Substitutions at a nanobody interface with chlamydial HPr

A leucine on one helix of HPr, the phosphocarrier protein from Chlamydiales, is touched by all three binding loops (CDRs) of the starting nanobody. Changes in binding are predicted here, as are the structures, and nothing is measured. Residues are numbered sequentially along each chain, without an antibody numbering scheme.

Target: MKKFSFAVTVTSPQGLHTRPATFIVKLLKGFSSTVTFTFNGETVNAKSVMNILLLAADQNSKIEVTVEGSDADLLKESLIKVFEQGFMERCNGG

Starting nanobody: QVQLVESGGGLVQPGGSLRLSCAASGFPSGLVLMGWFRQDPGKEREFVAALNVQLGATAYADSVKGRFTISRDNAKNTLYLQMNNPKPEDTAVYYCARTRPGQLSRAASVFAYWGQGTQVTVSS

Predicted complex (target, then binder):
Amino acid sequence: MKKFSFAVTVTSPQGLHTRPATFIVKLLKGFSSTVTFTFNGETVNAKSVMNILLLAADQNSKIEVTVEGSDADLLKESLIKVFEQGFMERCNGG
Amino acid sequence: QVQLVESGGGLVQPGGSLRLSCAASGFPSGLVLMGWFRQDPGKEREFVAALNVQLGATAYADSVKGRFTISRDNAKNTLYLQMNNPKPEDTAVYYCARTRPGQLSRAASVFAYWGQGTQVTVSS
């Protein structure tokens, strides 16, 4: 069982709006680990689109991510890639 | 018809290198893992490495970290395992595997598709 925290930065010009929030949740629901986002003193379960939207994280916001579970290492690497690659680049194969 | 076909197994000296390949065909795009597992006779399959196909994120078992590298050639739809500095305890049958879309846990039970395996023997 692995537990650790790391930071990601919002690069989207419109912040963590509905489109990136939906993709993040789709990704995170593929993992068994628990995952929370913390921003400006608010901590939310990141497997909910509404929770992510409630953070109101704008461009350049730094979000603390805490993960715990057997697949937390792959979750971390996947989430870092999503934030690095941007949500608006259409990473879908369709 | 989906298929996973491993190749590249064989005999290797300790401290040498070997590259395994897994040709994948018939799979749609999506949020999936591909990975390598290995198995000794009479034991359960052991996780070696995994890669998120869409995002390129990777994870490794502690026993191979720093020695093995998983990668993928998008144009050829081929997954690789580069085995550097192999040790006798790395001797096993190596399997390529893939999850169904939306399943991203690295547990063997989550992987739906498996190749037939390729033997790797590291001389003692």
């Amino acid at each position: 069982m692995k537990k650790f925290s790391f930071a990601v930065t919002v690069t989207s010009p419109q912040g963590l709006h509905t489109r990136p929030a939906t993709f993040i949740v789709k990704l995170l629901k593929g993992f068994s680990s628990t995952v929370t986002f913390t921003f400006n003193g608010e901590t939310v379960n990141a497997k909910s689109v509404m929770n992510i939207l409630l953070l109101a994280a704008d461009q350049n916001s730094k979000i603390e991510v805490t993960v715990e579970g057997s697949d937390a290492d792959l979750l971390k690497e996947s989430l870092i890639k999503v934030f690095e690659q941007g949500f608006m680049e259409r990473c879908n194969g369709g | 018809q989906v298929q996973l076909v491993e190749s590249g197994g064989g005999l290797v000296q300790p401290g040498g290198s070997l590259r395994l390949s897994c040709a994948a065909s018939g799979f749609p795009s999506g949020l999936v893992l591909m990975g390598w597992f290995r198995q000794d006779p009479g034991k359960e399959r052991e996780f070696v490495a995994a890669l998120n196909v869409q995002l390129g994120a990777t994870a490794y078992a502690d026993s191979v970290k720093g020695r093995f590298t998983i990668s993928r050639d998008n144009a050829k739809n081929t997954l690789y395992l580069q085995m550097n500095n192999p040790k006798p305890e790395d001797t096993a049958v190596y399997y390529c595997a893939r999850t169904r879309p939306g399943q991203l846990s690295r547990a063997a039970s989550v992987f739906a598709y498996w190749g037939q395996g390729t033997q790797v023997t590291v001389s003692s």

That leucine, target L27, meets the nanobody's L31, L55 and L104. A second target helix presents L74, E77, S78 and V82 to CDR2, while the nanobody's R106 reaches target K2 and D73. Each design carries one nanobody substitution and is compared with the current lead, initially the starting sequence.

With N52L in CDR2, predicted affinity increases. The asparagine only grazes target L27 and S78, and the leucine adds an equally light touch on target F31. A nonpolar side chain probably suits these surroundings better than an amide lacking a hydrogen-bond partner. Nanobody A57 gains target K81, although L104 loses target L27. This design becomes the current lead.

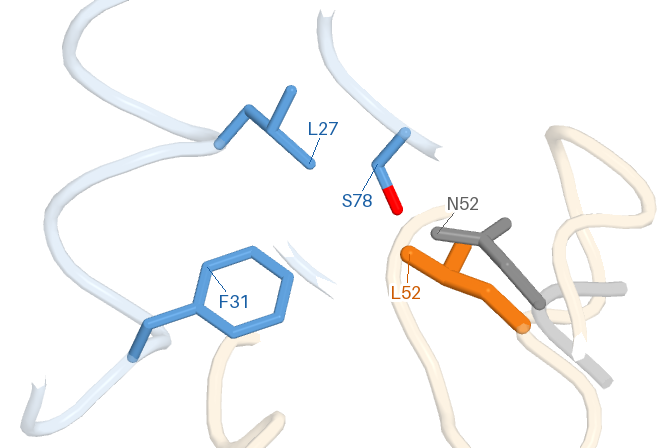
N52L beside target L27, F31 and S78, with the old side chain gray, the new one orange and target residues blue. These views use one predicted model apiece and draw its polar contacts as dashes; some don't hold up in repeat predictions, and the text doesn't count them.

A107S in CDR3 leaves predicted affinity essentially unchanged. Neither residue makes lasting contact with HPr, so the added hydroxyl has no steady partner there. Alanine stays.

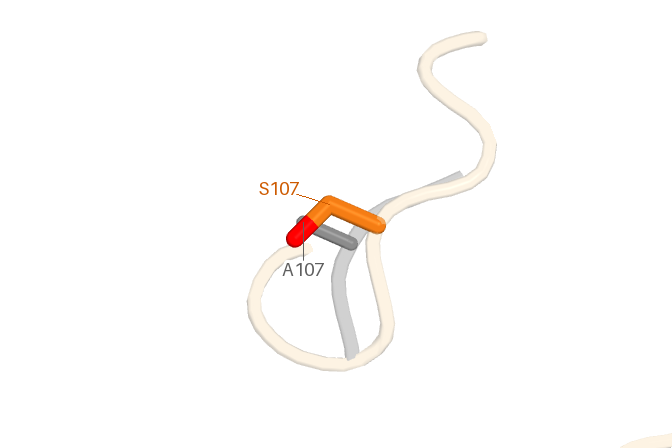
A107S, with no target residue close enough to draw.

F27A in CDR1 is about as likely to bind as the current lead, by the model. Neither the ring nor the methyl engages HPr consistently, and nanobody Q54 loses its contact with target F23 at no evident cost. The substitution is not kept.

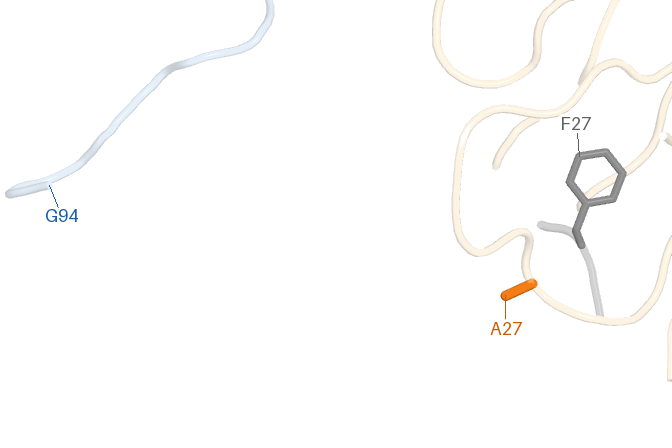
F27A, shown with target G94.

L52F brings a large decrease in predicted affinity. The ring presses against target L27 and S78 where leucine only brushes them, but nanobody L55 loses target L27 and Q54 loses target F23. The space seems to accommodate leucine, whereas a rigid ring may displace the surrounding loop. Leucine remains.

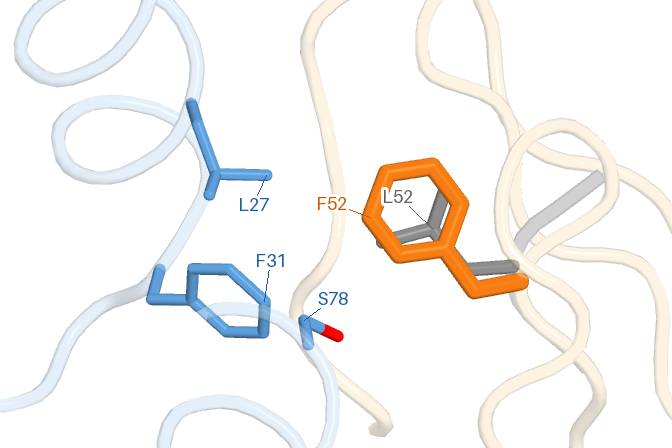
L52F among target L27, F31 and S78.

A57I in CDR2 is less likely to bind, by the model, and is set aside. Isoleucine keeps alanine's contacts with target E77, S78 and K81 and adds L74. Nanobody L55 gains a backbone hydrogen bond to target K81 but separates from target L27, suggesting that the extra bulk shifts the loop on the helix.

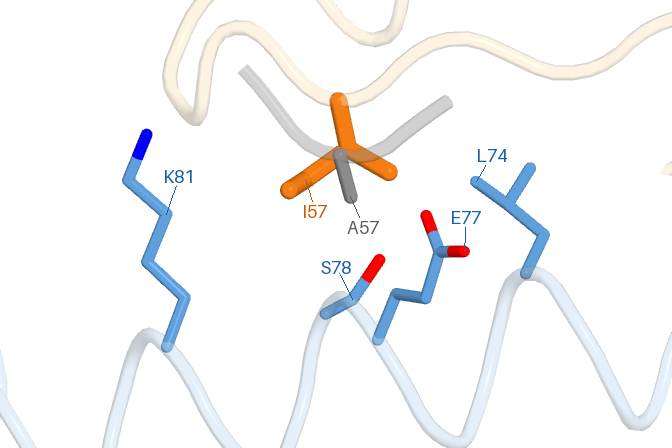
A57I against target L74, E77, S78 and K81.

Predicted affinity decreases sharply with G56P in CDR2. Both residues merely skim target K81, while nanobody L104 regains target L27 and Q54 loses target F23. These contacts hardly explain the drop; proline's constrained backbone may be incompatible with the turn. Glycine is retained.

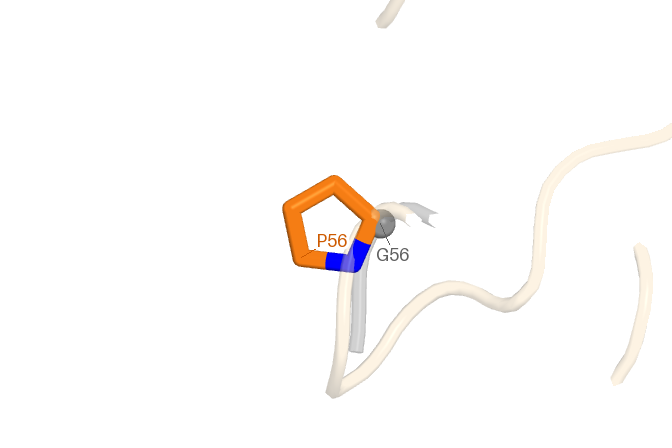
G56P, with no target residue within drawing distance.

R106Y makes the nanobody more likely to bind, by the model. Arginine in this CDR3 position forms a salt bridge with target D73 but also sits near the positive charge of target K2. Tyrosine hydrogen-bonds to both and to the backbone of target S70, and lies against target D71, D73 and L74. Nanobody S105 also gains a hydrogen bond to target D71. A neutral ring with a hydroxyl plausibly serves this mixed-charge patch better, and the current lead is now N52L/R106Y.

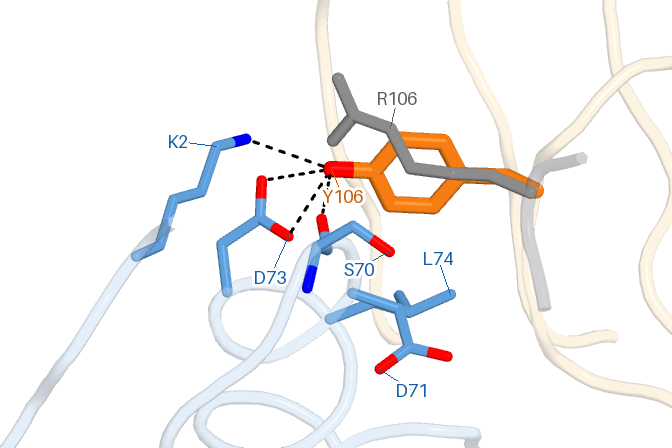
R106Y with target K2, S70, D71, D73 and L74.

G56D has no appreciable effect on predicted affinity and is not adopted. Aspartate adds a faint contact with target E77 to the one with K81, without forming a salt bridge. Glycine thus appears replaceable here, which points to proline's particular geometry as the earlier difficulty.

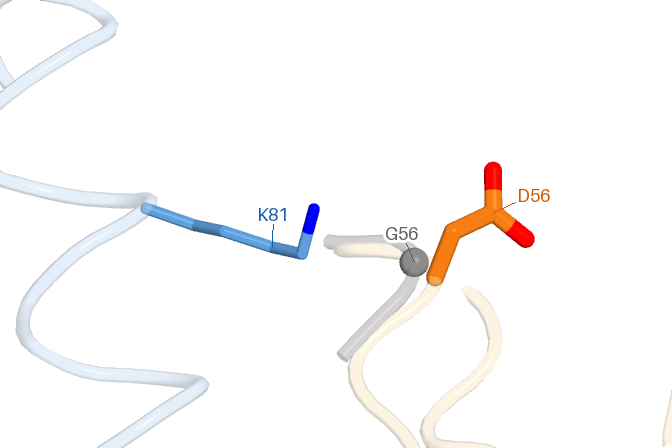
G56D near target K81.

For T58S in CDR2, predicted affinity holds steady. Threonine makes a backbone hydrogen bond with target E77, whereas serine only brushes E77 and L74, so that bond seems to contribute little. The current lead keeps threonine.

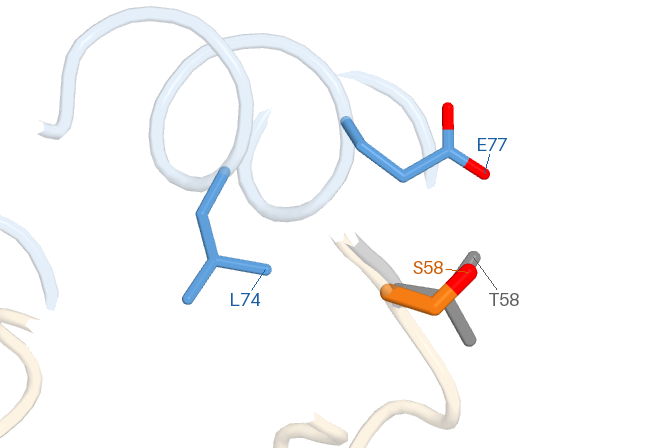
T58S alongside target L74 and E77.

Shortening a side chain in CDR1 with L33V increases predicted affinity. Leucine rests against target L74, valine scarcely reaches it, and nanobody Q54 loses target F23. The contacts do not account for the gain, though a smaller residue might relieve crowding. The current lead becomes N52L/R106Y/L33V.

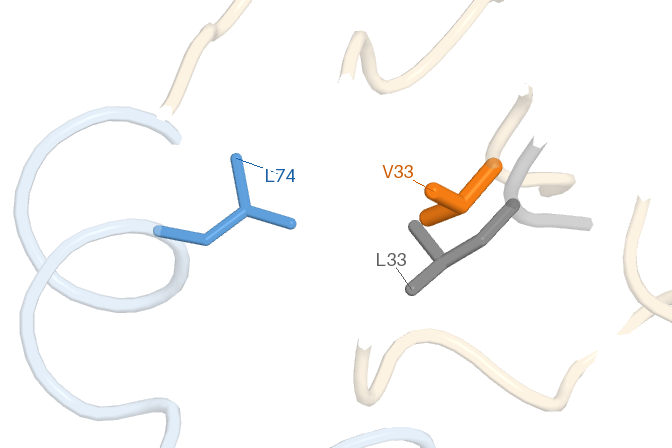
L33V next to target L74.

The reversion Y106R decreases predicted affinity. Arginine restores the salt bridge with target D73 and lies against D71 and D73, but gives up tyrosine's hydrogen bonds and its contact with target L74. Nanobody S105 loses its bonds to target G30 and D71, and A57 loses target K81, although Q54 recovers target F23. The ion pair apparently cannot replace the wider network, and tyrosine stays.

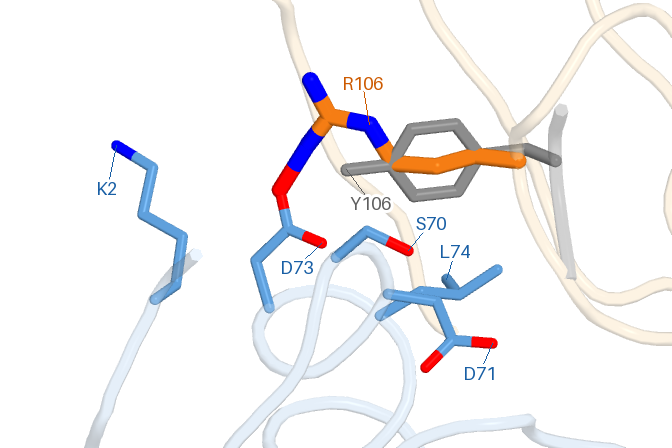
Y106R with target K2, S70, D71, D73 and L74.

G56E is, by the model, neither more nor less likely to bind. Even with its longer reach, glutamate only skims target K81, as glycine does, and no salt bridge appears. It is not carried forward.

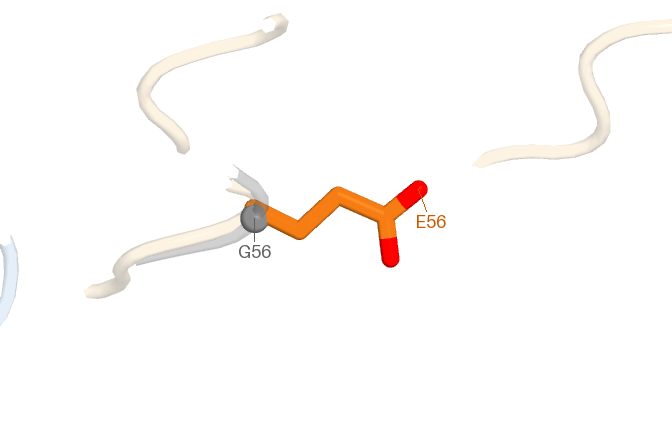
G56E, with no target residue near enough to show.

L55I in CDR2 leaves predicted affinity much as it is. Isoleucine preserves leucine's contacts with target L27, S78 and V82 and picks up target K81, which nanobody A57 loses. Either branching pattern seems to cover this largely nonpolar patch, and leucine is kept.

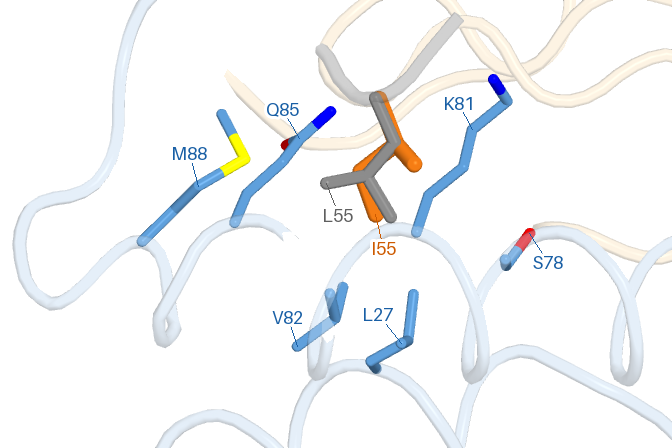
L55I among target L27, S78, K81, V82, Q85 and M88.

L55E is far less likely to bind, by the model, and is discarded. No reliable arrangement of the complex emerges, so the glutamate's contacts are unknown. Burying a carboxylate where leucine meets target L27 and V82 would probably be costly.

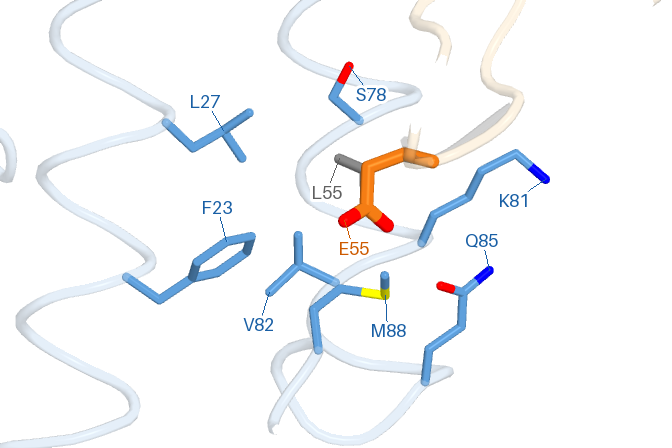
L55E laid onto the earlier design's pose, with target F23, L27, S78, K81, V82, Q85 and M88.

Predicted affinity barely moves with L55F. The ring keeps target V82 and trades L27 and S78 for F23 and K81. Hydrophobic character therefore seems to matter more here than exact shape. The current lead is unaltered.

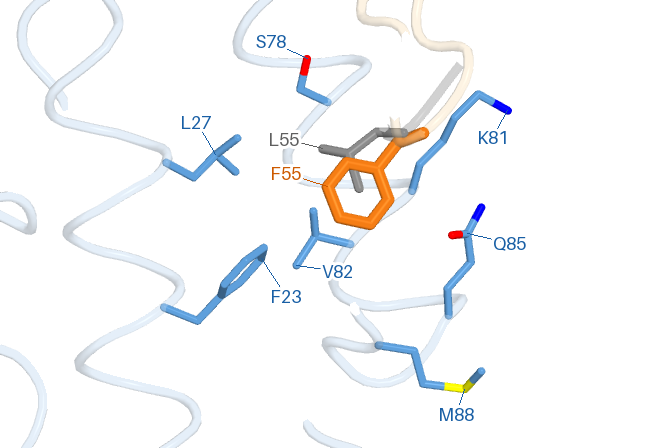
L55F among target F23, L27, S78, K81, V82, Q85 and M88.

S105T in CDR3 produces no clear change in predicted affinity. Threonine retains serine's backbone-to-backbone hydrogen bond with target G30 and its hydrogen bond to target D71, adding only some packing against D71. Either hydroxyl residue appears adequate, and serine remains.

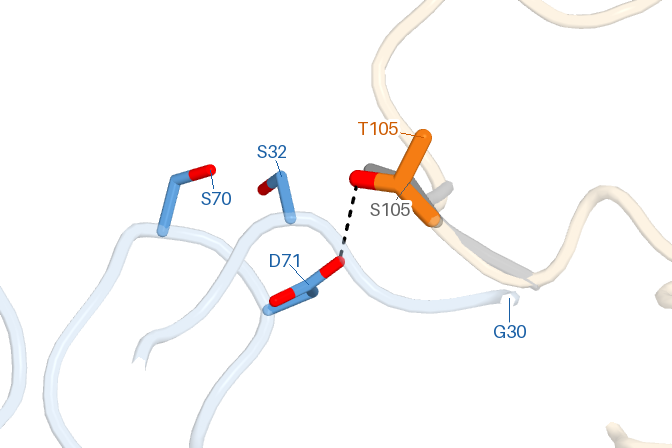
S105T with target G30, S32, S70 and D71.

With L104T in CDR3, predicted affinity decreases greatly. Threonine keeps the backbone bond to target G30 and the packing against G30 and F31, and adds hydrogen bonds to the backbone of both, but it does not reach target L27. Polar bonds seemingly fail to compensate for the loss of leucine's larger nonpolar surface. The substitution is rejected.

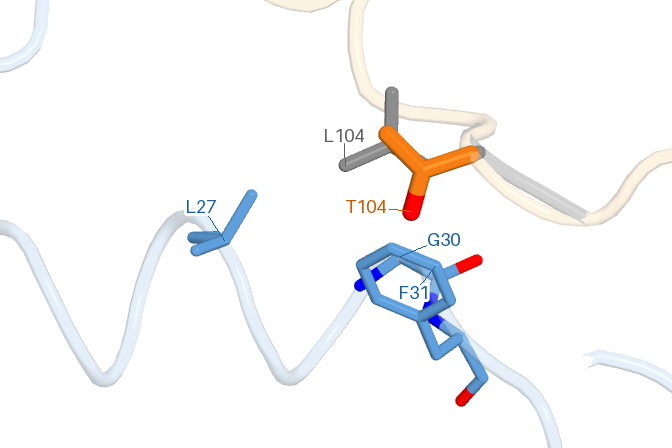
L104T beside target L27, G30 and F31.

The best design overall is L33V/N52L/R106Y. Its predicted affinity is far higher than that of the starting nanobody, and its interface is modelled with confidence.

Final nanobody: QVQLVESGGGLVQPGGSLRLSCAASGFPSGLVVMGWFRQDPGKEREFVAALLVQLGATAYADSVKGRFTISRDNAKNTLYLQMNNPKPEDTAVYYCARTRPGQLSYAASVFAYWGQGTQVTVSS

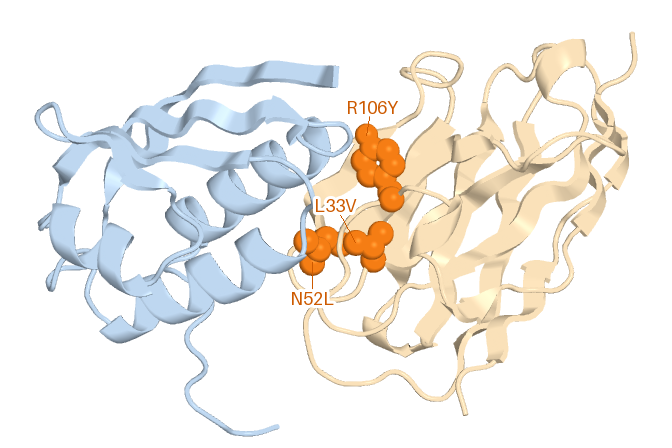
The final complex, with HPr pale blue, the nanobody pale orange and side chains that differ from the start as orange spheres.

The predictions favor nonpolar cover over target L27, F31 and V82, supplied chiefly by nanobody L104 and by leucine, isoleucine or phenylalanine at 55. Leucine is preferred at 52, and smaller residues, valine at 33 and alanine at 57, suit the helix bearing target L74. Nanobody L31 and A59 also contact HPr, but their preferences are untested. At the charged edge formed by target K2, D71 and D73, the model favors tyrosine at nanobody position 106, with serine or threonine at 105.

The predictions disfavor nanobody glutamate at 55, threonine at 104, proline at 56, arginine at 106, and the added bulk of phenylalanine at 52 or isoleucine at 57. Additional contacts alone are a poor guide: this site appears to reward side chains that fit the available space and match its local polarity.